The target was an aminopeptidase from the Bacteroidota/Chlorobiota group.

Target sequence: MGSVPENFTYKGKTYTPKTFAASLGIDPGDYISFTSYTHHPFYSSFVLEIPDNWSNGSFINVPIEDLVAIAENAVENGYSVAWDGDVSEKTFSARKGIAVLPANDRGEEVWEKPGEEVSATQELRQQTFESFSTTDDHLMHITGVAKDQNGTHYFYIKNSWGEISPYDGYLYMSEPYFRLKTVSIMVHKDAVPENVKKKLGWNL

Starting nanobody, numbered sequentially along the chain: QVQLQESGGGLVQAGGSLRLSCVASGRPVSEFNNVWFRQAPGKERKFVAAIPGEFLFYAESVKGRFTISRDNAKNTVHLQMNSLKPEDTAVYYCHSRDIETGEEYWGKGTQVTVSS

Predicted structure:
Amino acid sequence: MGSVPENFTYKGKTYTPKTFAASLGIDPGDYISFTSYTHHPFYSSFVLEIPDNWSNGSFINVPIEDLVAIAENAVENGYSVAWDGDVSEKTFSARKGIAVLPANDRGEEVWEKPGEEVSATQELRQQTFESFSTTDDHLMHITGVAKDQNGTHYFYIKNSWGEISPYDGYLYMSEPYFRLKTVSIMVHKDAVPENVKKKLGWNL
Amino acid sequence: QVQLQESGGGLVQAGGSLRLSCVASGRPVSEFNNVWFRQAPGKERKFVAAIPGEFLFYAESVKGRFTISRDNAKNTVHLQMNSLKPEDTAVYYCHSRDIETGEEYWGKGTQVTVSS
């Protein structure tokens, strides 16, 4: 279940993610949201057209390869990634701990062993967004990267962020799943790779 | 009632090898998603390797050096650690999550110390 309301109550006080971070001494201005869609120029900011962006927050638009690279760089350097994306695929299973995009219907086998996955191109990603086949419905934390025995890249993910999660950090989301079903990520500004910072014109 | 007991830790020189074992009691290891985590002093607990079904997942920092395996006859999950580096120094924890219920079990950990 995604975190649909941007507000929540903790110990009798109502917070947004920003005000909760501030209450813990975290500077929300240090965190940057990224997305990857072709209906806006890359390396620019825009207000992402999704239901959960009720505050009209800005997102930095990057090519899908840079979105993957930002997430990988963040976790490899000790930063977590707030992931917002779609978990409605039949092949997303929190119970099995596996999220994959099989190229062919393999039934339950998709959670038993690796197999061929969809080629999740920038174009396919755009098509599923525009057709409403991909929507934002869940927030999770990417805390690491992994590879399977065939060398396929996975993100190691906690199912939720907040005070309580009974399923600490063991969902393995394949890179094809990430590429297709991620709506946005949020990372600490220092987690952004140098080549992406240059493309964004950071440092003045 | 499931209990996990790690063994096989110790002191080893850089470049050496250790084999960790996690023996489960009460139920077969095949009913769980089995994971090794590690925690270096003053650091967060981090994923090392997992063996859900026939998947073999490895953190980038250990891929090619560590091998996770399962011995159903002995109800044991192993972590073979080769080409050890000082950065591998940590307490290693065995973790099992019931595939059907989501209930989690942790071992008490085993210390691995890699000296240069």

All structures and effects on binding described here were computed, not measured in a laboratory.

The first mutant, L56V, shortened CDR2 Leu56, which lay against target Gln149 and hydrogen-bonded to it through the backbone. The variant's predicted affinity decreased. Valine kept those contacts, and binder Glu100 gained a salt bridge to target Arg95, so the contacts did not explain the loss.

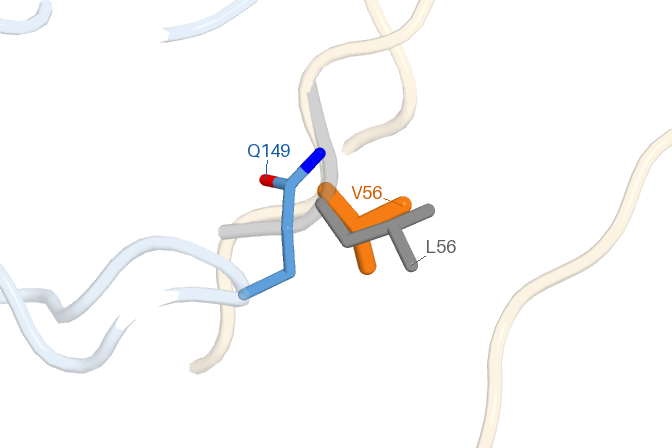
L56V beside target Gln149, with the old side chain gray, the new one orange and the target blue. Dashes in these pictures mark polar contacts in a single prediction; the discussion ignores those that don't recur across predictions.

F55R/I99T/E104Q replaced CDR2 Phe55, nestled against target Ile98 and Trp111 through Pro114; CDR3 Ile99, which grazed the target; and Glu104, bonded to the backbone of target Asp168. It appeared to impair modelled binding. Arg55 added hydrogen bonds but approached target Arg106, so repulsion and lost aromatic packing may have contributed.

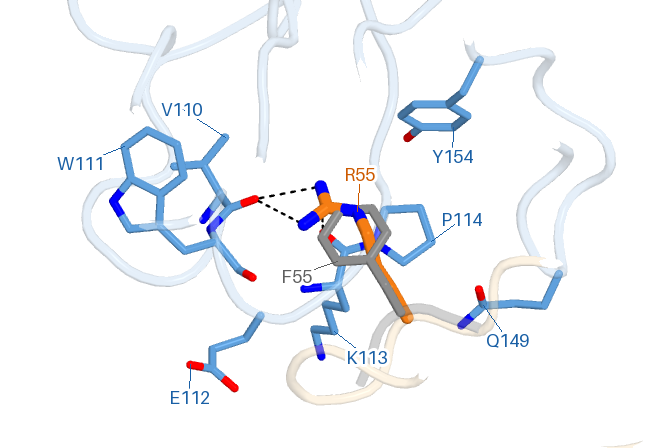
F55R with target Val110 through Pro114.

L56Q put a polar amide in place of the leucine resting on target Gln149. Predicted affinity went up, and this mutant became the parent. The contacts were unchanged and offered no explanation, although glutamine may suit a polar neighbour better than leucine or valine does.

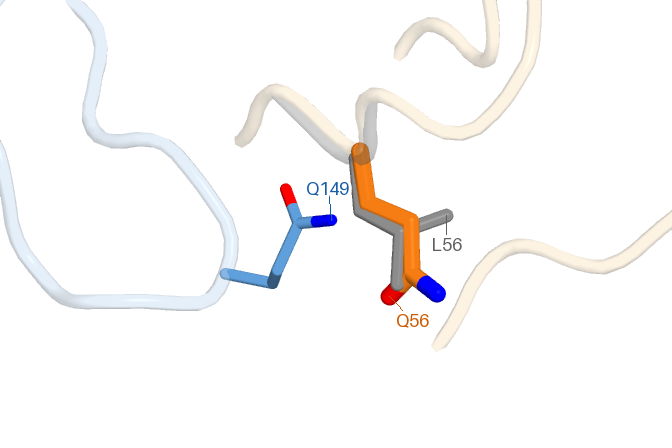
L56Q beside target Gln149.

H95L replaced CDR3 His95, which touched and hydrogen-bonded to target Tyr170 in the parent. Computed affinity was maintained, and the parent was kept. Leucine made no lasting contact, suggesting that the histidine's interactions added little.

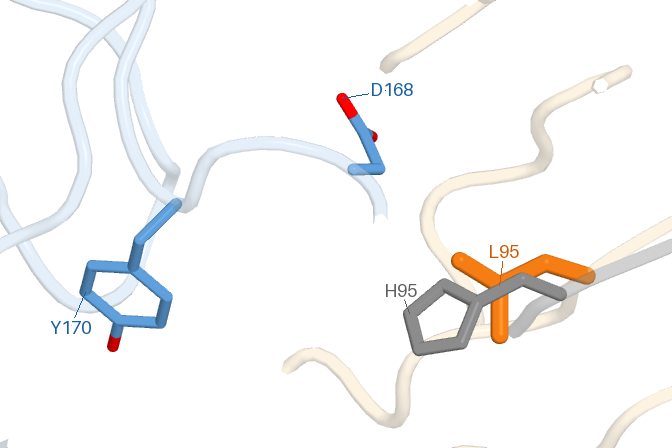
H95L near target Asp168 and Tyr170.

F55R/Q56L/R97P removed the ring lying against target Trp111, restored leucine beside target Gln149, and replaced CDR3 Arg97, which bonded to the backbone of target Arg95. The combination was predicted to impair binding severely. Arg55 again neared target Arg106, and Pro97 held no stable contact. Undoing L56Q probably contributed, but the three effects could not be separated.

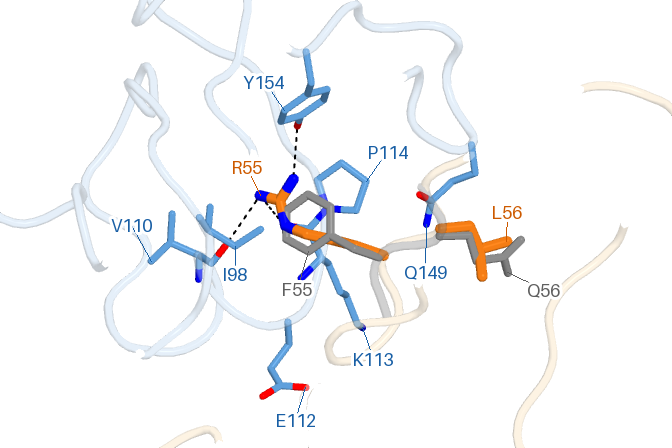
F55R and Q56L with target Ile98, Glu112, Lys113, Pro114 and Gln149.

F57E introduced an acid at CDR2 Phe57, whose ring sat among target Ile98, Asp148, Tyr154 and Tyr172. Predicted affinity was sharply down. The binder could not be placed with confidence, plausibly because a carboxylate suits neither hydrophobic neighbours nor a nearby aspartate.

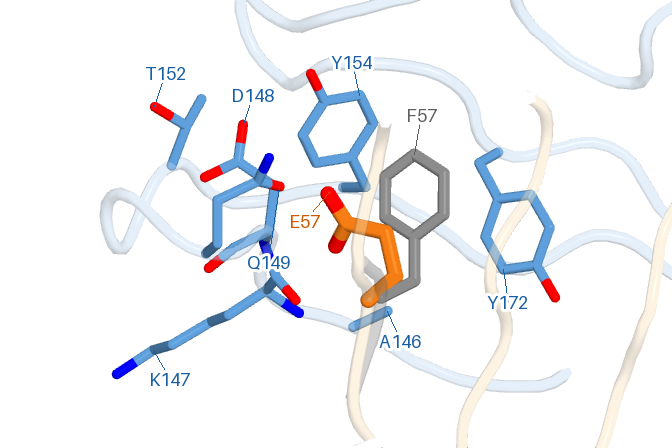
F57E laid onto the parent's pose, with target Asp148, Tyr154 and Tyr172.

F57G removed the same side chain from that largely hydrophobic patch altogether. The variant's expected affinity decreased greatly, again without a reliable pose. Since glycine added no charge, loss of the ring was the likeliest shared cause, though backbone flexibility may also have mattered.

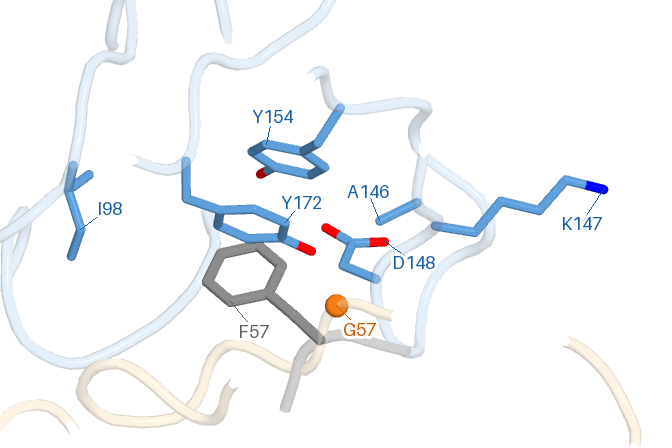
F57G with target Ile98, Asp148, Tyr154 and Tyr172.

P52Y/F57H/H95Y put histidine in that patch, with tyrosines replacing CDR2 Pro52, which brushed target Ile98 and Glu112, and His95, the partner of target Tyr170. It appeared to weaken modelled binding greatly, and no dependable pose emerged. A smaller, more polar ring may have been a poor substitute for Phe57, but either tyrosine could also have been responsible.

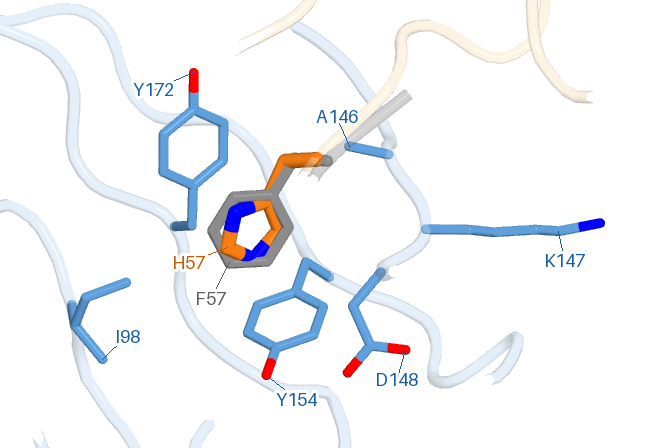
F57H with target Ile98, Asp148, Tyr154 and Tyr172.

E54Y/R97Q/G102V changed CDR2 Glu54, which touched target Lys113 and made backbone bonds to Glu112 and Gln149; Arg97, bonded to target Arg95; and CDR3 Gly102, which had no consistent partner. Computed affinity fell steeply. Tyr54 leaned on target Glu112 but lost that backbone bond and the Lys113 contact, while Gln97 moved to target Gly169 and Val102 skimmed Asp168. The lost hydrogen bonds were one possible cause.

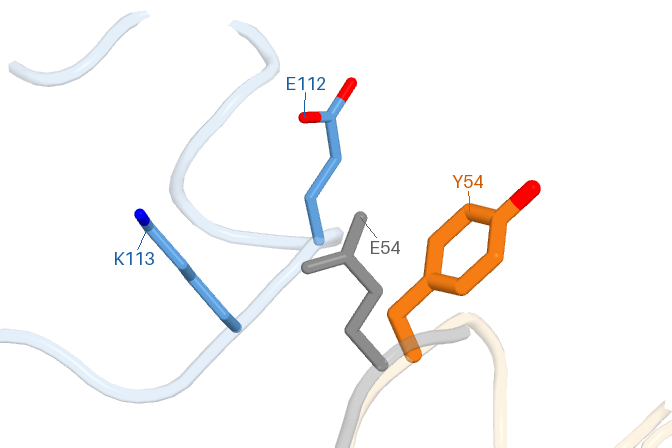
E54Y with target Glu112 and Lys113.

F55T/E100D/G102V shrank Phe55 at the target's Trp111 patch, shortened CDR3 Glu100, which formed a salt bridge with target Arg95, and replaced the unengaged Gly102. Predicted affinity decreased greatly. Thr55 retained only target Pro114 and the backbone bond to Glu112, Asp100 lost the bridge, and Val102 found no partner. Reduced packing and charge pairing probably contributed, though neither was isolated.

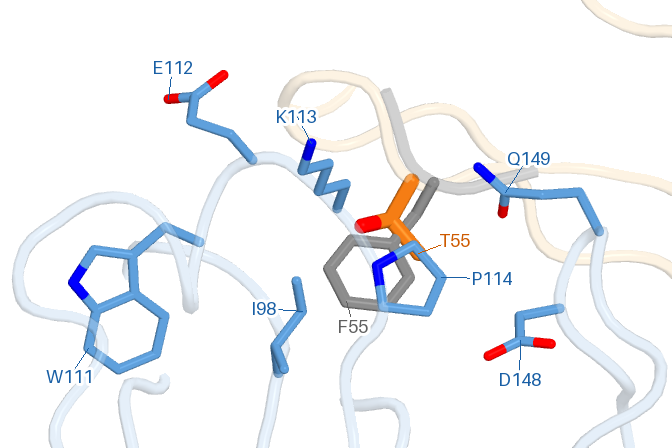
F55T with target Ile98 and Trp111 through Pro114.

P52F/G53R/I99M altered three residues that scarcely reached the target: Pro52 near its Ile98 and Glu112, CDR2 Gly53 near its Glu112, and Ile99 near its Arg95. The set appeared to improve modelled binding and joined L56Q in the parent. In a shifted pose, Phe52 covered target Gly97, Ile98 and Tyr172. Arg53 formed a salt bridge with target Glu112 and bonded to the backbones of Lys96 and Trp111. Met99 lay against target Tyr156 and Tyr170 through Tyr172, pairing backbones with Tyr170. Together these gains seemingly outweighed the loss of some framework Phe47 packing and the Phe55 backbone bond.

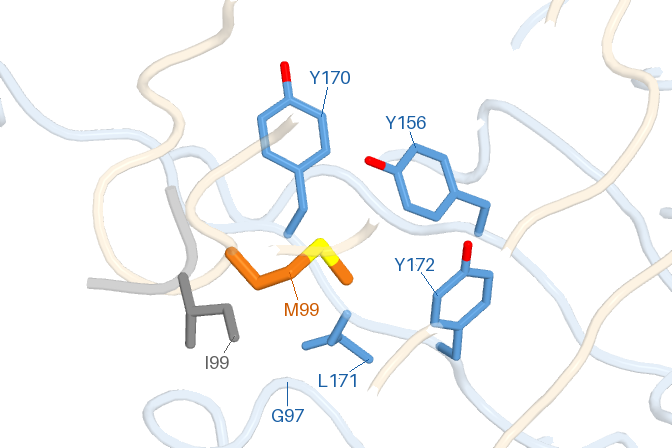
I99M with target Tyr156 and Tyr170 through Tyr172, the old binder laid onto the new pose.

A50Y/R53F/Y58F changed three CDR2 residues: Ala50, just reaching target Tyr172; Arg53, bridging to target Glu112; and Tyr58, paired by its backbone with target Lys147. Predicted affinity dropped far below the parent's. The pose moved, with Tyr50 meeting target Tyr172 and Phe58 keeping its backbone bond. Phe53 merely rested on target Glu112, making the lost polar network a likely cause.

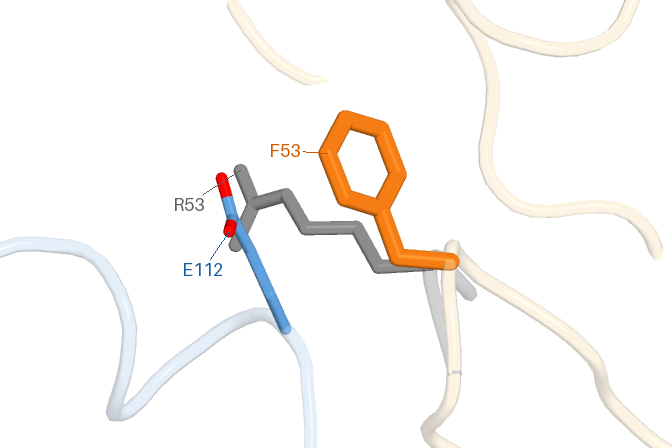
R53F beside target Glu112, the old binder laid onto the new pose.

R53Y changed only the arginine linking target Lys96, Trp111 and Glu112. The variant's computed affinity decreased greatly. The pose shifted, Tyr53 kept only packing against target Glu112, and CDR1 Asn33 lost target Tyr172. This isolated the importance of Arg53, whose charge and multiple hydrogen-bond donors apparently could not be replaced by aromatic bulk.

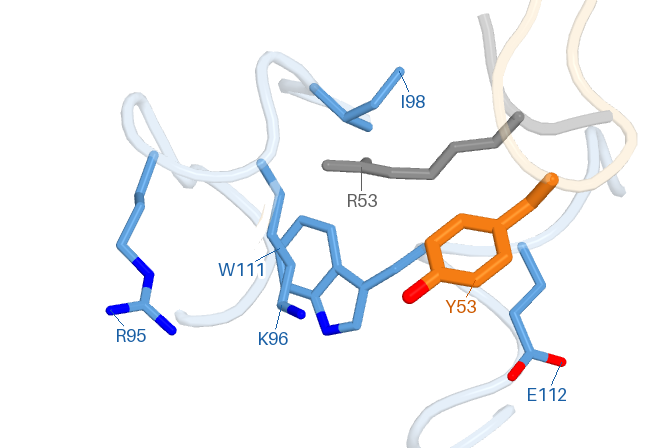
R53Y with target Lys96, Trp111 and Glu112.

G102S added a small side chain at Gly102, which now paired backbones with target Asp168. It appeared to have little effect on modelled binding and was not carried forward. Ser102 still bonded to that backbone and also touched target Tyr170, suggesting room for serine but little benefit.

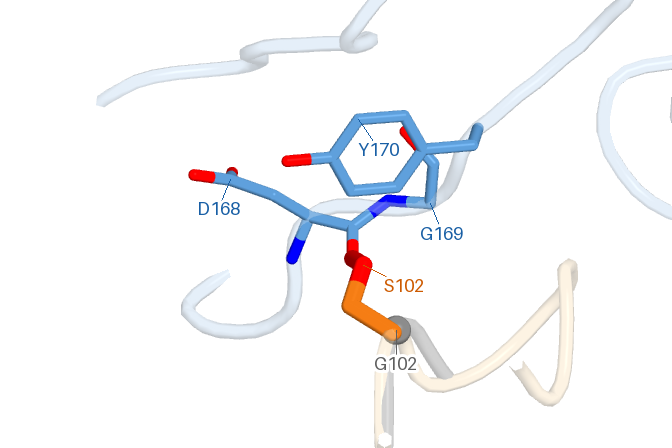
G102S with target Asp168, Gly169 and Tyr170.

Y58M/R97F/M99A replaced Tyr58, the backbone partner of target Lys147; Arg97, now bonded to target Tyr156 and lying on Tyr170; and Met99, set among the target's tyrosines. Predicted affinity stayed about level, and the parent stood. Met58 preserved the backbone bond, Ala99 made only glancing contact, and Phe97 covered target Gly169 and Tyr170. New contacts from binder Asn33 and Phe37 to target Tyr156 may have compensated, or Met99 mattered less than its contacts implied.

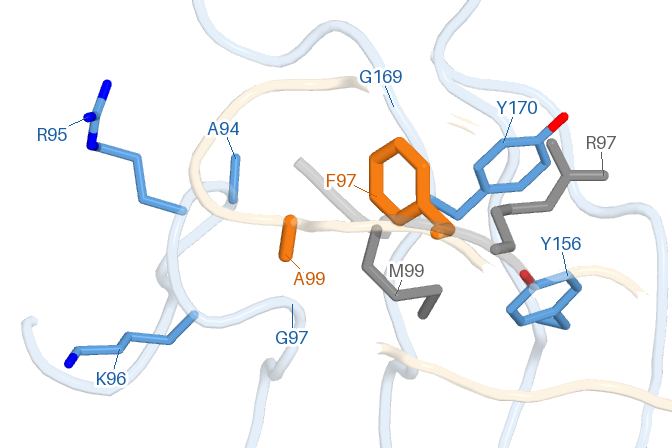
M99A and R97F with target Ala94 through Gly97, Tyr156, Gly169 and Tyr170.

F55R/F57Y/M99T changed Phe55 at the target's Trp111 patch, Phe57 against its Ala146, Asp148, Tyr154 and Tyr172, and Met99 beside its Tyr170. The variant's expected affinity decreased. In an altered pose, Arg55 once more approached target Arg106, Tyr57 kept most of the ring's contacts, and Thr99 left the tyrosines for target Lys96. Repulsion again fitted the result, although F55R was never tested alone.

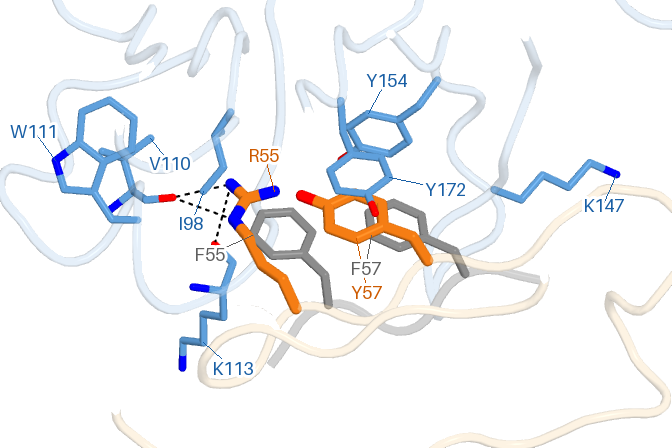
F55R and F57Y with target Ile98, Val110, Lys113, Tyr154 and Tyr172.

T101A trimmed CDR3 Thr101, which only brushed target Asp168. It was predicted to leave binding essentially unchanged and was not adopted. Ala101 lightly touched target Tyr167 and Asp168, consistent with a peripheral position.

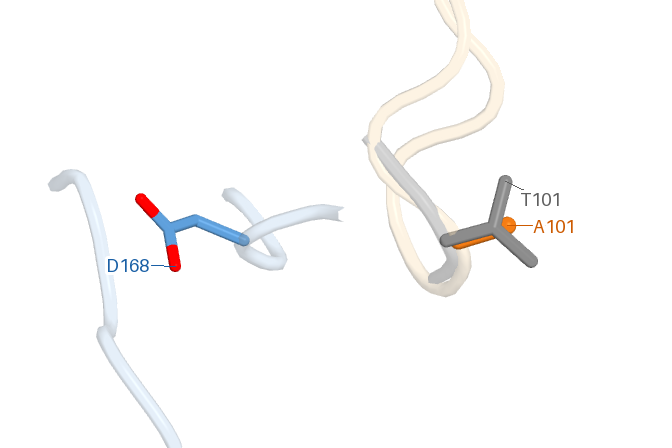
T101A near target Asp168.

The best design overall was P52F/G53R/L56Q/I99M, which had a confidently modelled interface and was predicted to bind far better than the starting nanobody.

Final sequence: QVQLQESGGGLVQAGGSLRLSCVASGRPVSEFNNVWFRQAPGKERKFVAAIFREFQFYAESVKGRFTISRDNAKNTVHLQMNSLKPEDTAVYYCHSRDMETGEEYWGKGTQVTVSS

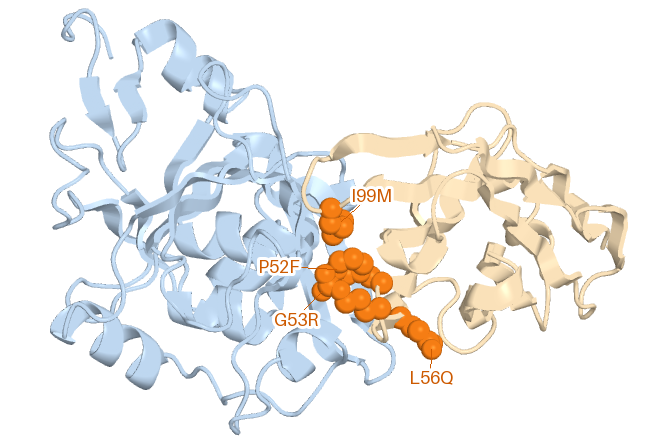
The final complex, with the target pale blue, the binder pale orange and the side chains of P52F/G53R/L56Q/I99M as orange spheres.

The predictions favored an interface carried by CDR2: arginine at 53 to engage target Glu112 and nearby backbone, phenylalanine at 55 against target Ile98 and Trp111 through Pro114, and phenylalanine at 57 against target Tyr154 and Tyr172. Glutamine was preferred to leucine or valine at 56. Binder Phe52 and Met99 added hydrophobic packing, though neither was tested alone and Met99 was dispensable in one combination. The backbone bonds at binder positions 54, 56 and 58 seemed worth preserving, while 95, 101 and 102 tolerated leucine, alanine and serine, respectively. The predictions argued against aromatics at 53 and loss of the ring at 57, and, from combined mutations only, against shrinking residue 55 or giving it a positive charge near target Arg106.